Tuning a helical minibinder against a nuclear transport factor 2 family protein

A phenylalanine on a β-strand, with a methionine and a second phenylalanine nearby, marks the binding site on this target, a nuclear transport factor 2 family protein from Bacillaceae. The binder was an 81-residue minibinder. All structures and binding effects described here were computed, and none was measured.

Target sequence: MDTIQEVLDQYYKSWNEGFKSKNGDDIRKYLSKSFIGFWGNSNLNHPEQYDYHYDINAVLQQYDENTEMTLEPLSITERNNGDEHIILGTKVSIINGSPAYAKCMFIWRREENNWKLLREFIEIEK

Starting binder: SQEAQDREEVNYLYNRIRRVAGELGTPQAEDLKDIAEILYDLYQKDPKLAEVVIAILREILKTLEAALEAARKASGEGPSQ

Predicted structure:
């Protein structure tokens, strides 16, 4: 079973390849069937909510193929006897050569000997 | 101090989240309350996480308050049978 750090590296690699291919199938493989995500910023009355079935391809289409996304973790904490990792950090995306930042929380859960993304909260900065 | 302001803000947000989620009583509200509790506990262990914790707690509260407003509007327009 890969470590959580190995899985994070693979996950962001799948996003970075997805920006080129515009195909999110490899990204969706990391999502729990129970995945719920929240995406917002200070200008919204509430974040947008999405689940396992969200249109990853539509998200990929919003960005050019040179887009690069990485995570700078501030904290990785185990919970539930090591079955969950709670990650707080900053997502950094290079979009048209300019950095964009988001404050993030992720919950990764062990499911059948794989780490799956269960929850994410992304708060976009300007 | 900034640390004192951060602690006050985290406590305020967490307490309000618990109150609003309790009033809603929905599975989504319970899930968001559980996430807020995780964030609260992480902040207590490591106050350096304040900025990220506060940002996410604010988004959780906004979500819950919007849901409560929607529930009140639906109840005021006609109770379901």
């Amino acid at each position: 079973m890969d470590t959580i750090q190995e899985v994070l590296d693979q996950y962001y690699k799948s996003w970075n390849e997805g920006f080129k291919s515009k195909n999110g199938d490899d990204i969706r493989k990391y999502l729990s069937k129970s995945f719920i995500g929240f995406w917002g910023n200070s200008n919204l009355n509430h974040p947008e909510q999405y689940d396992y079935h969200y249109d990853i391809n539509a998200v990929l289409q919003q960005y050019d193929e040179n887009t690069e996304m990485t995570l700078e973790p501030l904290s990785i904490t185990e919970r539930n006897n090591g079955d969950e990792h709670i990650i707080l950090g900053t997502k950094v995306s290079i979009i048209n050569g300019s950095p964009a930042y988001a404050k993030c929380m992720f919950i990764w859960r062990r499911e059948e000997n794989n780490w799956k993304l269960l929850r994410e909260f992304i708060e976009i900065e300007k | 101090s900034q640390e004192a302001q951060d602690r006050e803000e985290v406590n305020y947000l967490y307490n309000r989240i618990r109150r609003v989620a309790g009033e809603l009583g929905t599975p989504q509200a319970e899930d968001l309350k559980d996430i807020a509790e995780i964030l609260y506990d992480l902040y207590q262990k490591d106050p350096k996480l304040a900025e990220v914790v506060i940002a996410i707690l604010r988004e959780i509260l906004k979500t819950l308050e919007a849901a409560l407003e929607a529930a009140r509007k639906a109840s005021g327009e006609g109770p379901s049978q």

That phenylalanine is target F121, which forms a hydrophobic patch with F38, M105 and L88. The starting binder laid helices 2 and 3 across it. Helix 2 also reached target R79 and R119, while helix 3 ran past target K103 and E123 to the loop spanning N41 to P47.

1. Where I35→P + L39→I + L42→D + I56→R was made, predicted affinity fell sharply. The original side chains had covered target T77, L88, M105, R119 and F121. The binder now sat differently, and none of the replacements kept a lasting contact. A proline within a helix and charges on a hydrophobic face were all plausible causes, but their effects could not be separated. The starting design remained the running best.

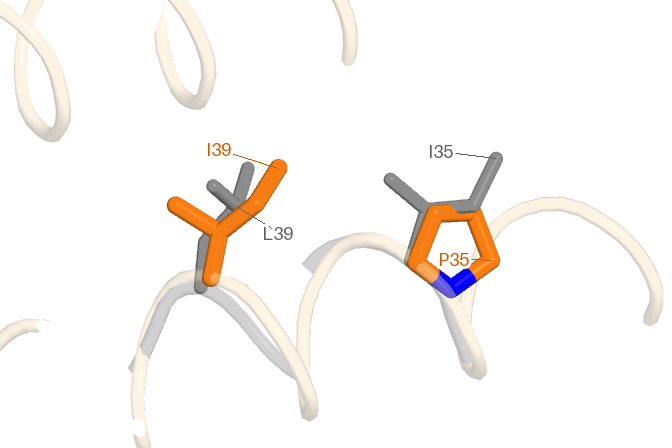
I35→P and L39→I, with the earlier binder overlaid on the variant's pose; close-ups show old side chains in gray, new ones in orange and any target residues in blue. Here and below, any dashes link polar atoms that lie close in one sampled model; the text goes by what most predictions agree on, which may be fewer bonds.

2. With the running best as the baseline, I38→K greatly lowered predicted affinity. On helix 2, I38 had rested against target R79 and I86, and with lysine there the binder could not be placed reliably. A positive charge beside an arginine, along with the loss of a branched hydrophobic group, probably explained this. The mutation was dropped.

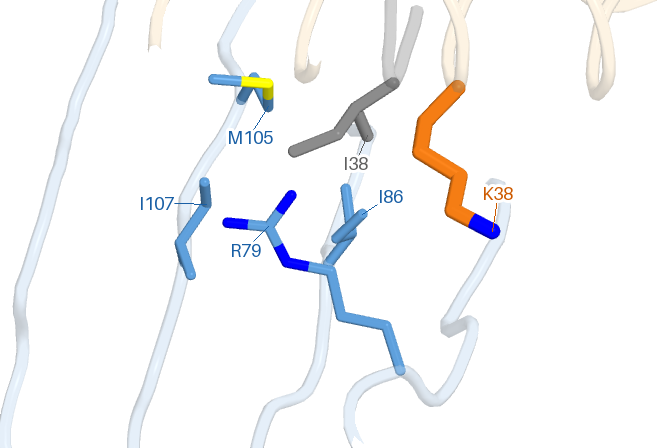
I38→K with target R79, I86, M105 and I107.

3. Here I35→T was examined, and predicted binding was greatly enhanced. This helix 2 isoleucine had touched target M105, R119 and F121, whereas threonine kept only M105 and F121. A smaller, partly polar side chain may better suit the border between the hydrophobic patch and the arginine, although the contacts alone did not explain so large a gain. This became the running best.

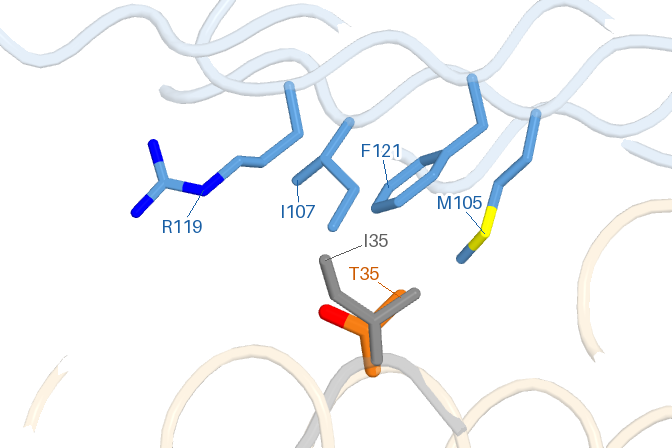
I35→T with target M105, I107, R119 and F121.

4. The T63→V variant was predicted to bind better. On helix 3, T63 had leaned on target F38 in the running best, and valine engaged both F38 and P47. Exchanging a hydroxyl for a methyl preserves the shape, and likely made a better match for those nonpolar rings. V63 was carried forward.

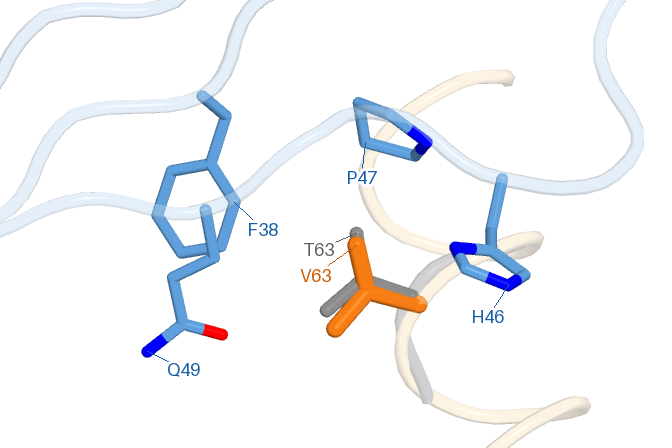
T63→V with target F38, H46, P47 and Q49.

5. Where L39→I was made alone, modelled affinity dropped. Either isomer reached target L88 and M105 from helix 2, but with isoleucine, binder I38 lost target M105, and binder L42 and L49 lost target L88. Branching closer to the backbone may have disturbed the fit of these neighbours. Leucine stayed.

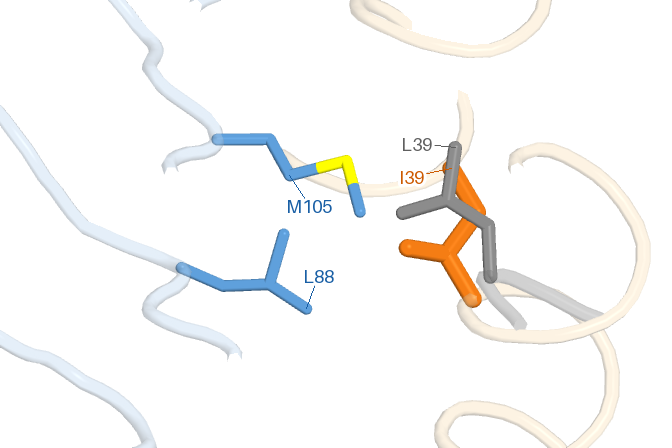
L39→I with target L88 and M105.

6. Against the running best, L39→I + L42→R + V52→E + E59→D lowered predicted affinity steeply. I39 held target M105 but not L88, and R42 traded packing against target T77, I86 and L88 for a hydrogen bond to T77. On helix 3, E52 shifted from target L88 to L74, while D59 remained near the like-charged target E123. Binder Q28, T35 and I38 also lost contacts. Stripping the nonpolar cover from target L88 probably contributed, and the set was discarded.

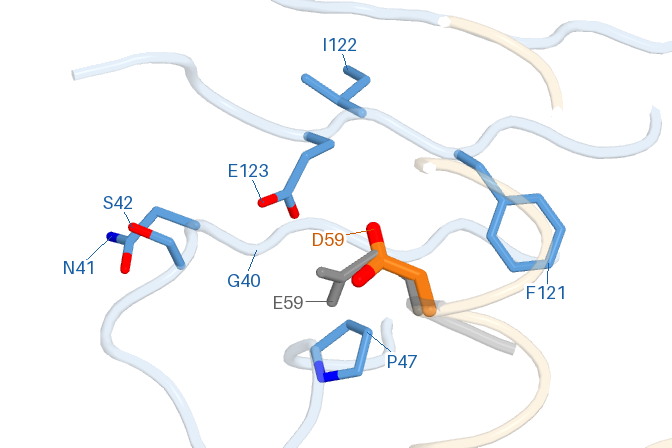
E59→D with target G40, P47, F121, E123 and their neighbours.

7. This step examined V52→A + E59→R + I60→V + K62→Q, and predicted binding was essentially unaffected. The smaller A52 and V60 kept their partners. R59 replaced a likely repulsion with a salt bridge to target E123 and lay against F38, W39, G40 and F121. However, Q62 gave up lysine's hydrogen bonds to the target loop backbone, and binder L39 and L42 lost target L88. Gains and losses may have cancelled, and the running best stood.

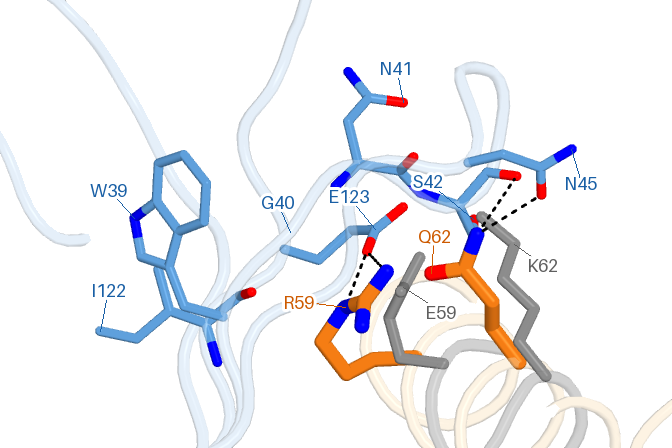
E59→R and K62→Q with target W39, G40, N41, S42, N45, I122 and E123.

8. The Y12→F + E37→D + E59→L + A66→S variant was computed to bind better. Position 12 on helix 1 and position 37 on helix 2 had no persistent target contact before or after. L59 removed the acid beside target E123 and settled against F38, P47 and F121. Farther along helix 3, where alanine had simply touched target H46, S66 hydrogen-bonded to it and to the N45 backbone. Either interface change could have helped, but neither was isolated. All four mutations entered the running best.

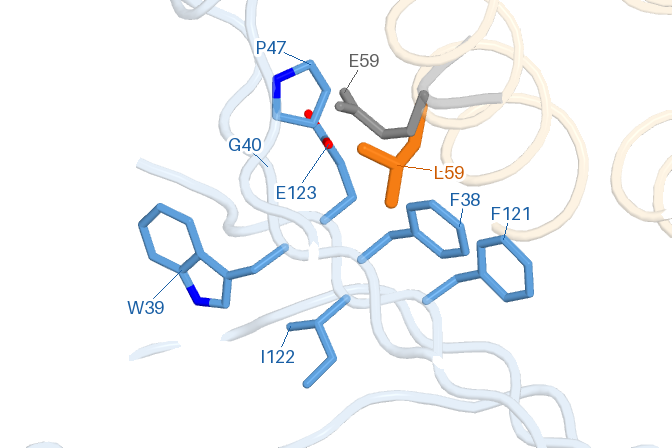
E59→L with target F38, P47, F121, E123 and their neighbours.

9. Where K62→V was made, predicted affinity was roughly preserved. Lysine had hydrogen-bonded from helix 3 to the backbone of target N41, S42 and L44. Valine instead sat against target N45 and P47, and binder S66 lost its bond to target H46. Those polar contacts may have been worth little over bonds to water, or the new packing may have compensated. K62 was retained.

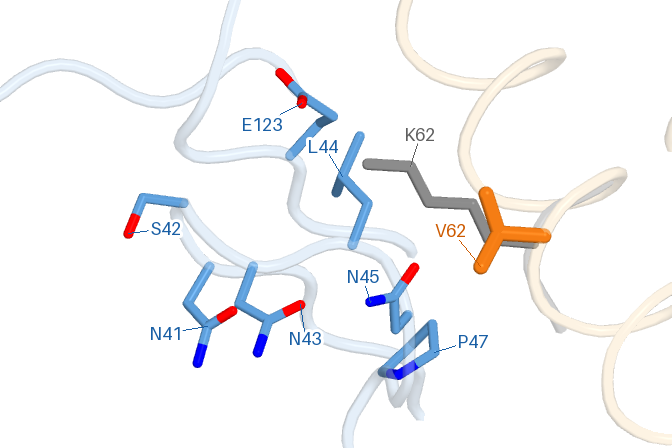
K62→V with target N41 through N45, P47 and E123.

10. Relative to the running best, L32→Q + L39→F + L49→D + V63→A cut predicted affinity severely. L32 had contacted target F38 and F121, L39 target L88 and M105, L49 target L74 and S75, and V63 target F38 and P47. No dependable binding arrangement emerged, so added polarity, crowding and lost packing all remained possible causes. None of these mutations was kept.

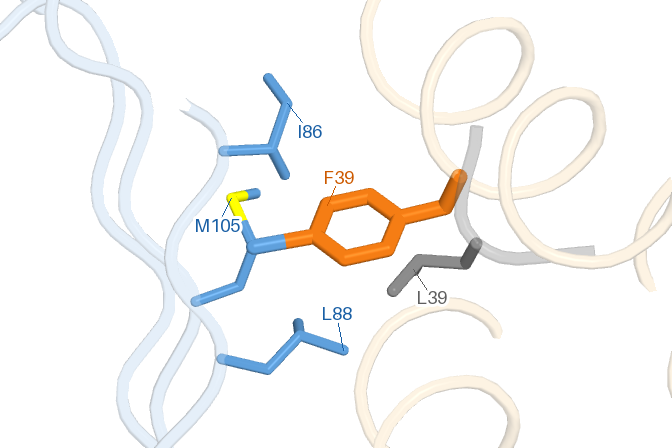
L39→F with target I86, L88 and M105.

11. Here I60→M was examined, and expected binding hardly changed. Both side chains met target F121 from helix 3. Valine had done so too in step 7, suggesting that this position accepts several nonpolar shapes. The running best kept isoleucine.

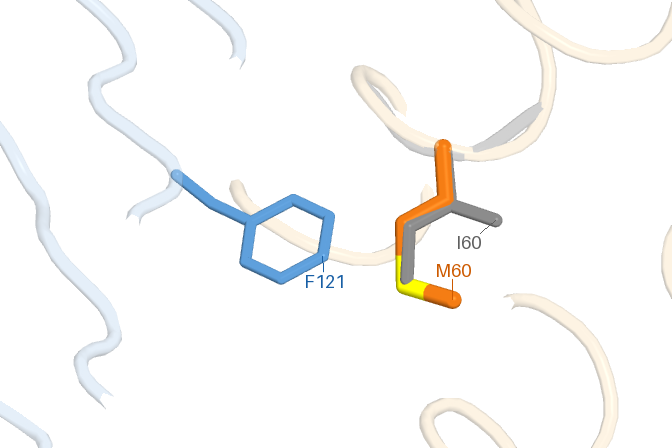
I60→M with target F121.

12. The A55→K variant was predicted to bind about as well. Lysine preserved this helix 3 position's contacts with target K103 and E123 and added a salt bridge to E125. Exposed salt bridges often yield little, and the positive charge of target K103 may have offset this one. Alanine stayed.

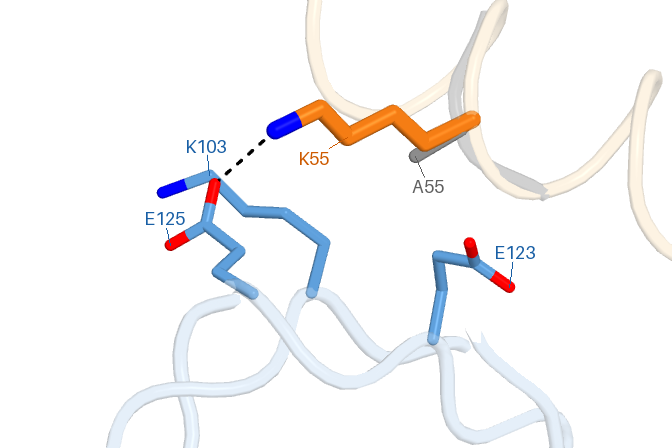
A55→K with target K103, E123 and E125.

13. With L59→V in place, modelled affinity held about level. The shorter valine kept target P47 and touched E123 but no longer reached F38 or F121. If position 59 contributed in step 8, removing the acid may therefore have mattered more than reaching those rings. L59 remained in the running best.

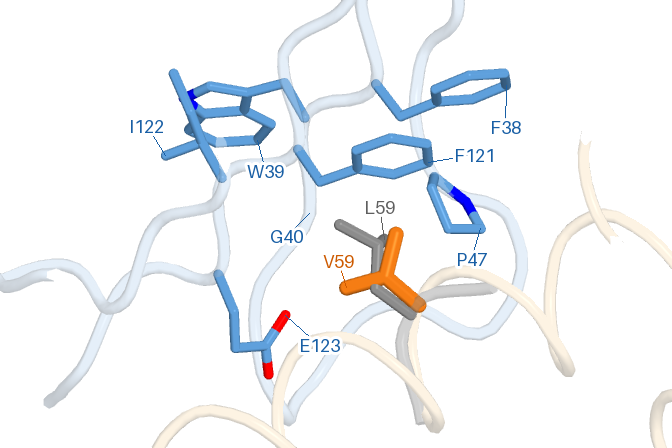
L59→V with target F38, P47, F121, E123 and their neighbours.

14. With the running best as the baseline, D31→K + L39→Y + I56→V + V63→S greatly reduced predicted affinity. On helix 2, D31 had formed a salt bridge with target R119, which lysine would be expected to repel. The other mutations put a bulky ring at the position facing target L88 and M105, shortened a side chain facing F121, and returned a hydroxyl to the spot beside F38. The binder's placement was too uncertain to assign blame, and the set was dropped.

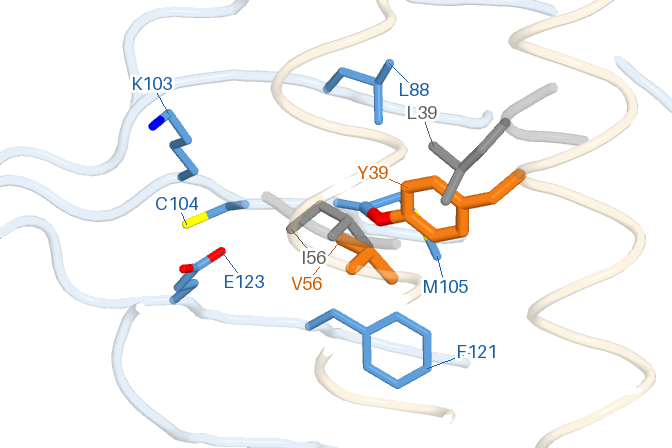
L39→Y and I56→V with target L88, K103, C104, M105, F121 and E123.

15. This step examined I56→Y, and computed binding was drastically diminished. I56 had nestled from helix 3 against target C104, M105 and F121, while the tyrosine variant found no convincing position on the target. The space was probably too tight for a large ring with a polar tip. Isoleucine was kept.

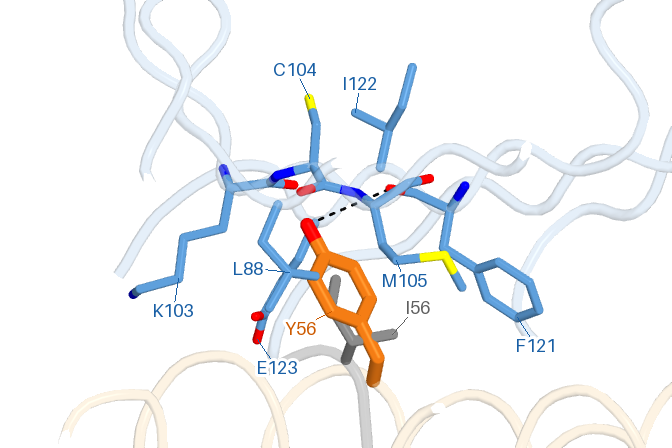
I56→Y with target C104, M105, F121 and their neighbours.

16. The S66→M variant was expected to bind about as well as the running best. Methionine exchanged serine's hydrogen bonds for packing against target H46 and P47, and binder K62 lost its bond to the target N41 backbone. The loop appeared to accept either kind of partner, and S66 stayed.

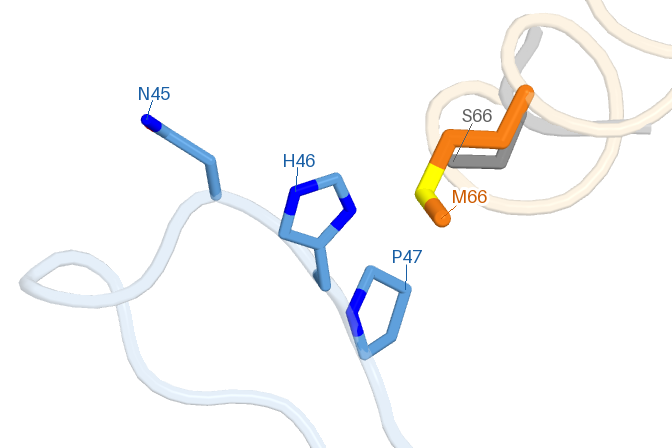
S66→M with target N45, H46 and P47.

The best design overall came from step 8 and carried Y12→F + I35→T + E37→D + E59→L + T63→V + A66→S. It was predicted to bind far better than the start, with a confidently modelled interface.

Final binder: SQEAQDREEVNFLYNRIRRVAGELGTPQAEDLKDTADILYDLYQKDPKLAEVVIAILRLILKVLESALEAARKASGEGPSQ

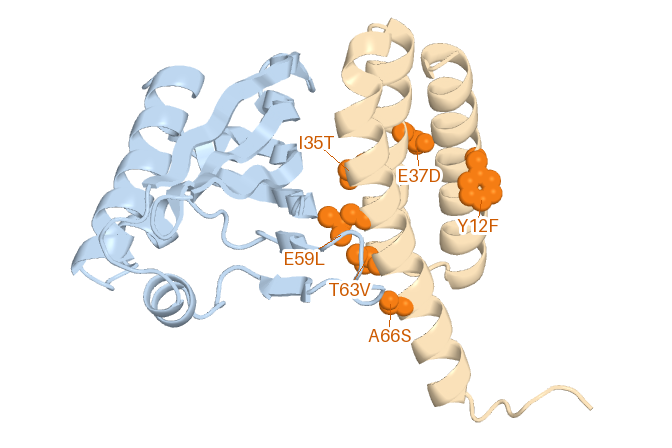
The final complex, with the target in pale blue, the binder in pale orange and side chains that differ from the start as orange spheres.

For this target, the predictions favored a closely fitted aliphatic face, with binder L32, I38, L39, L42, L49, V52 and I56 spread over the target's strands. The clearest evidence was for I38, L39 and I56, where a charge, a change of branching and a large ring, respectively, each weakened predicted binding. The others were changed only in groups, as was binder D31, the partner of target R119. Single mutations supported a small threonine at binder position 35, beside target M105 and F121, and a nonpolar valine at 63, against target F38 and P47.

Leucine or valine served at binder position 59, where an acid beside target E123 seemed best avoided. Binder positions 55, 60, 62 and 66 tolerated the alternatives tried, and an extra salt bridge brought no clear predicted gain. Above all, the predictions disfavored designs that put charges, proline or bulky aromatic rings into the hydrophobic face covering target I86, L88, M105 and F121.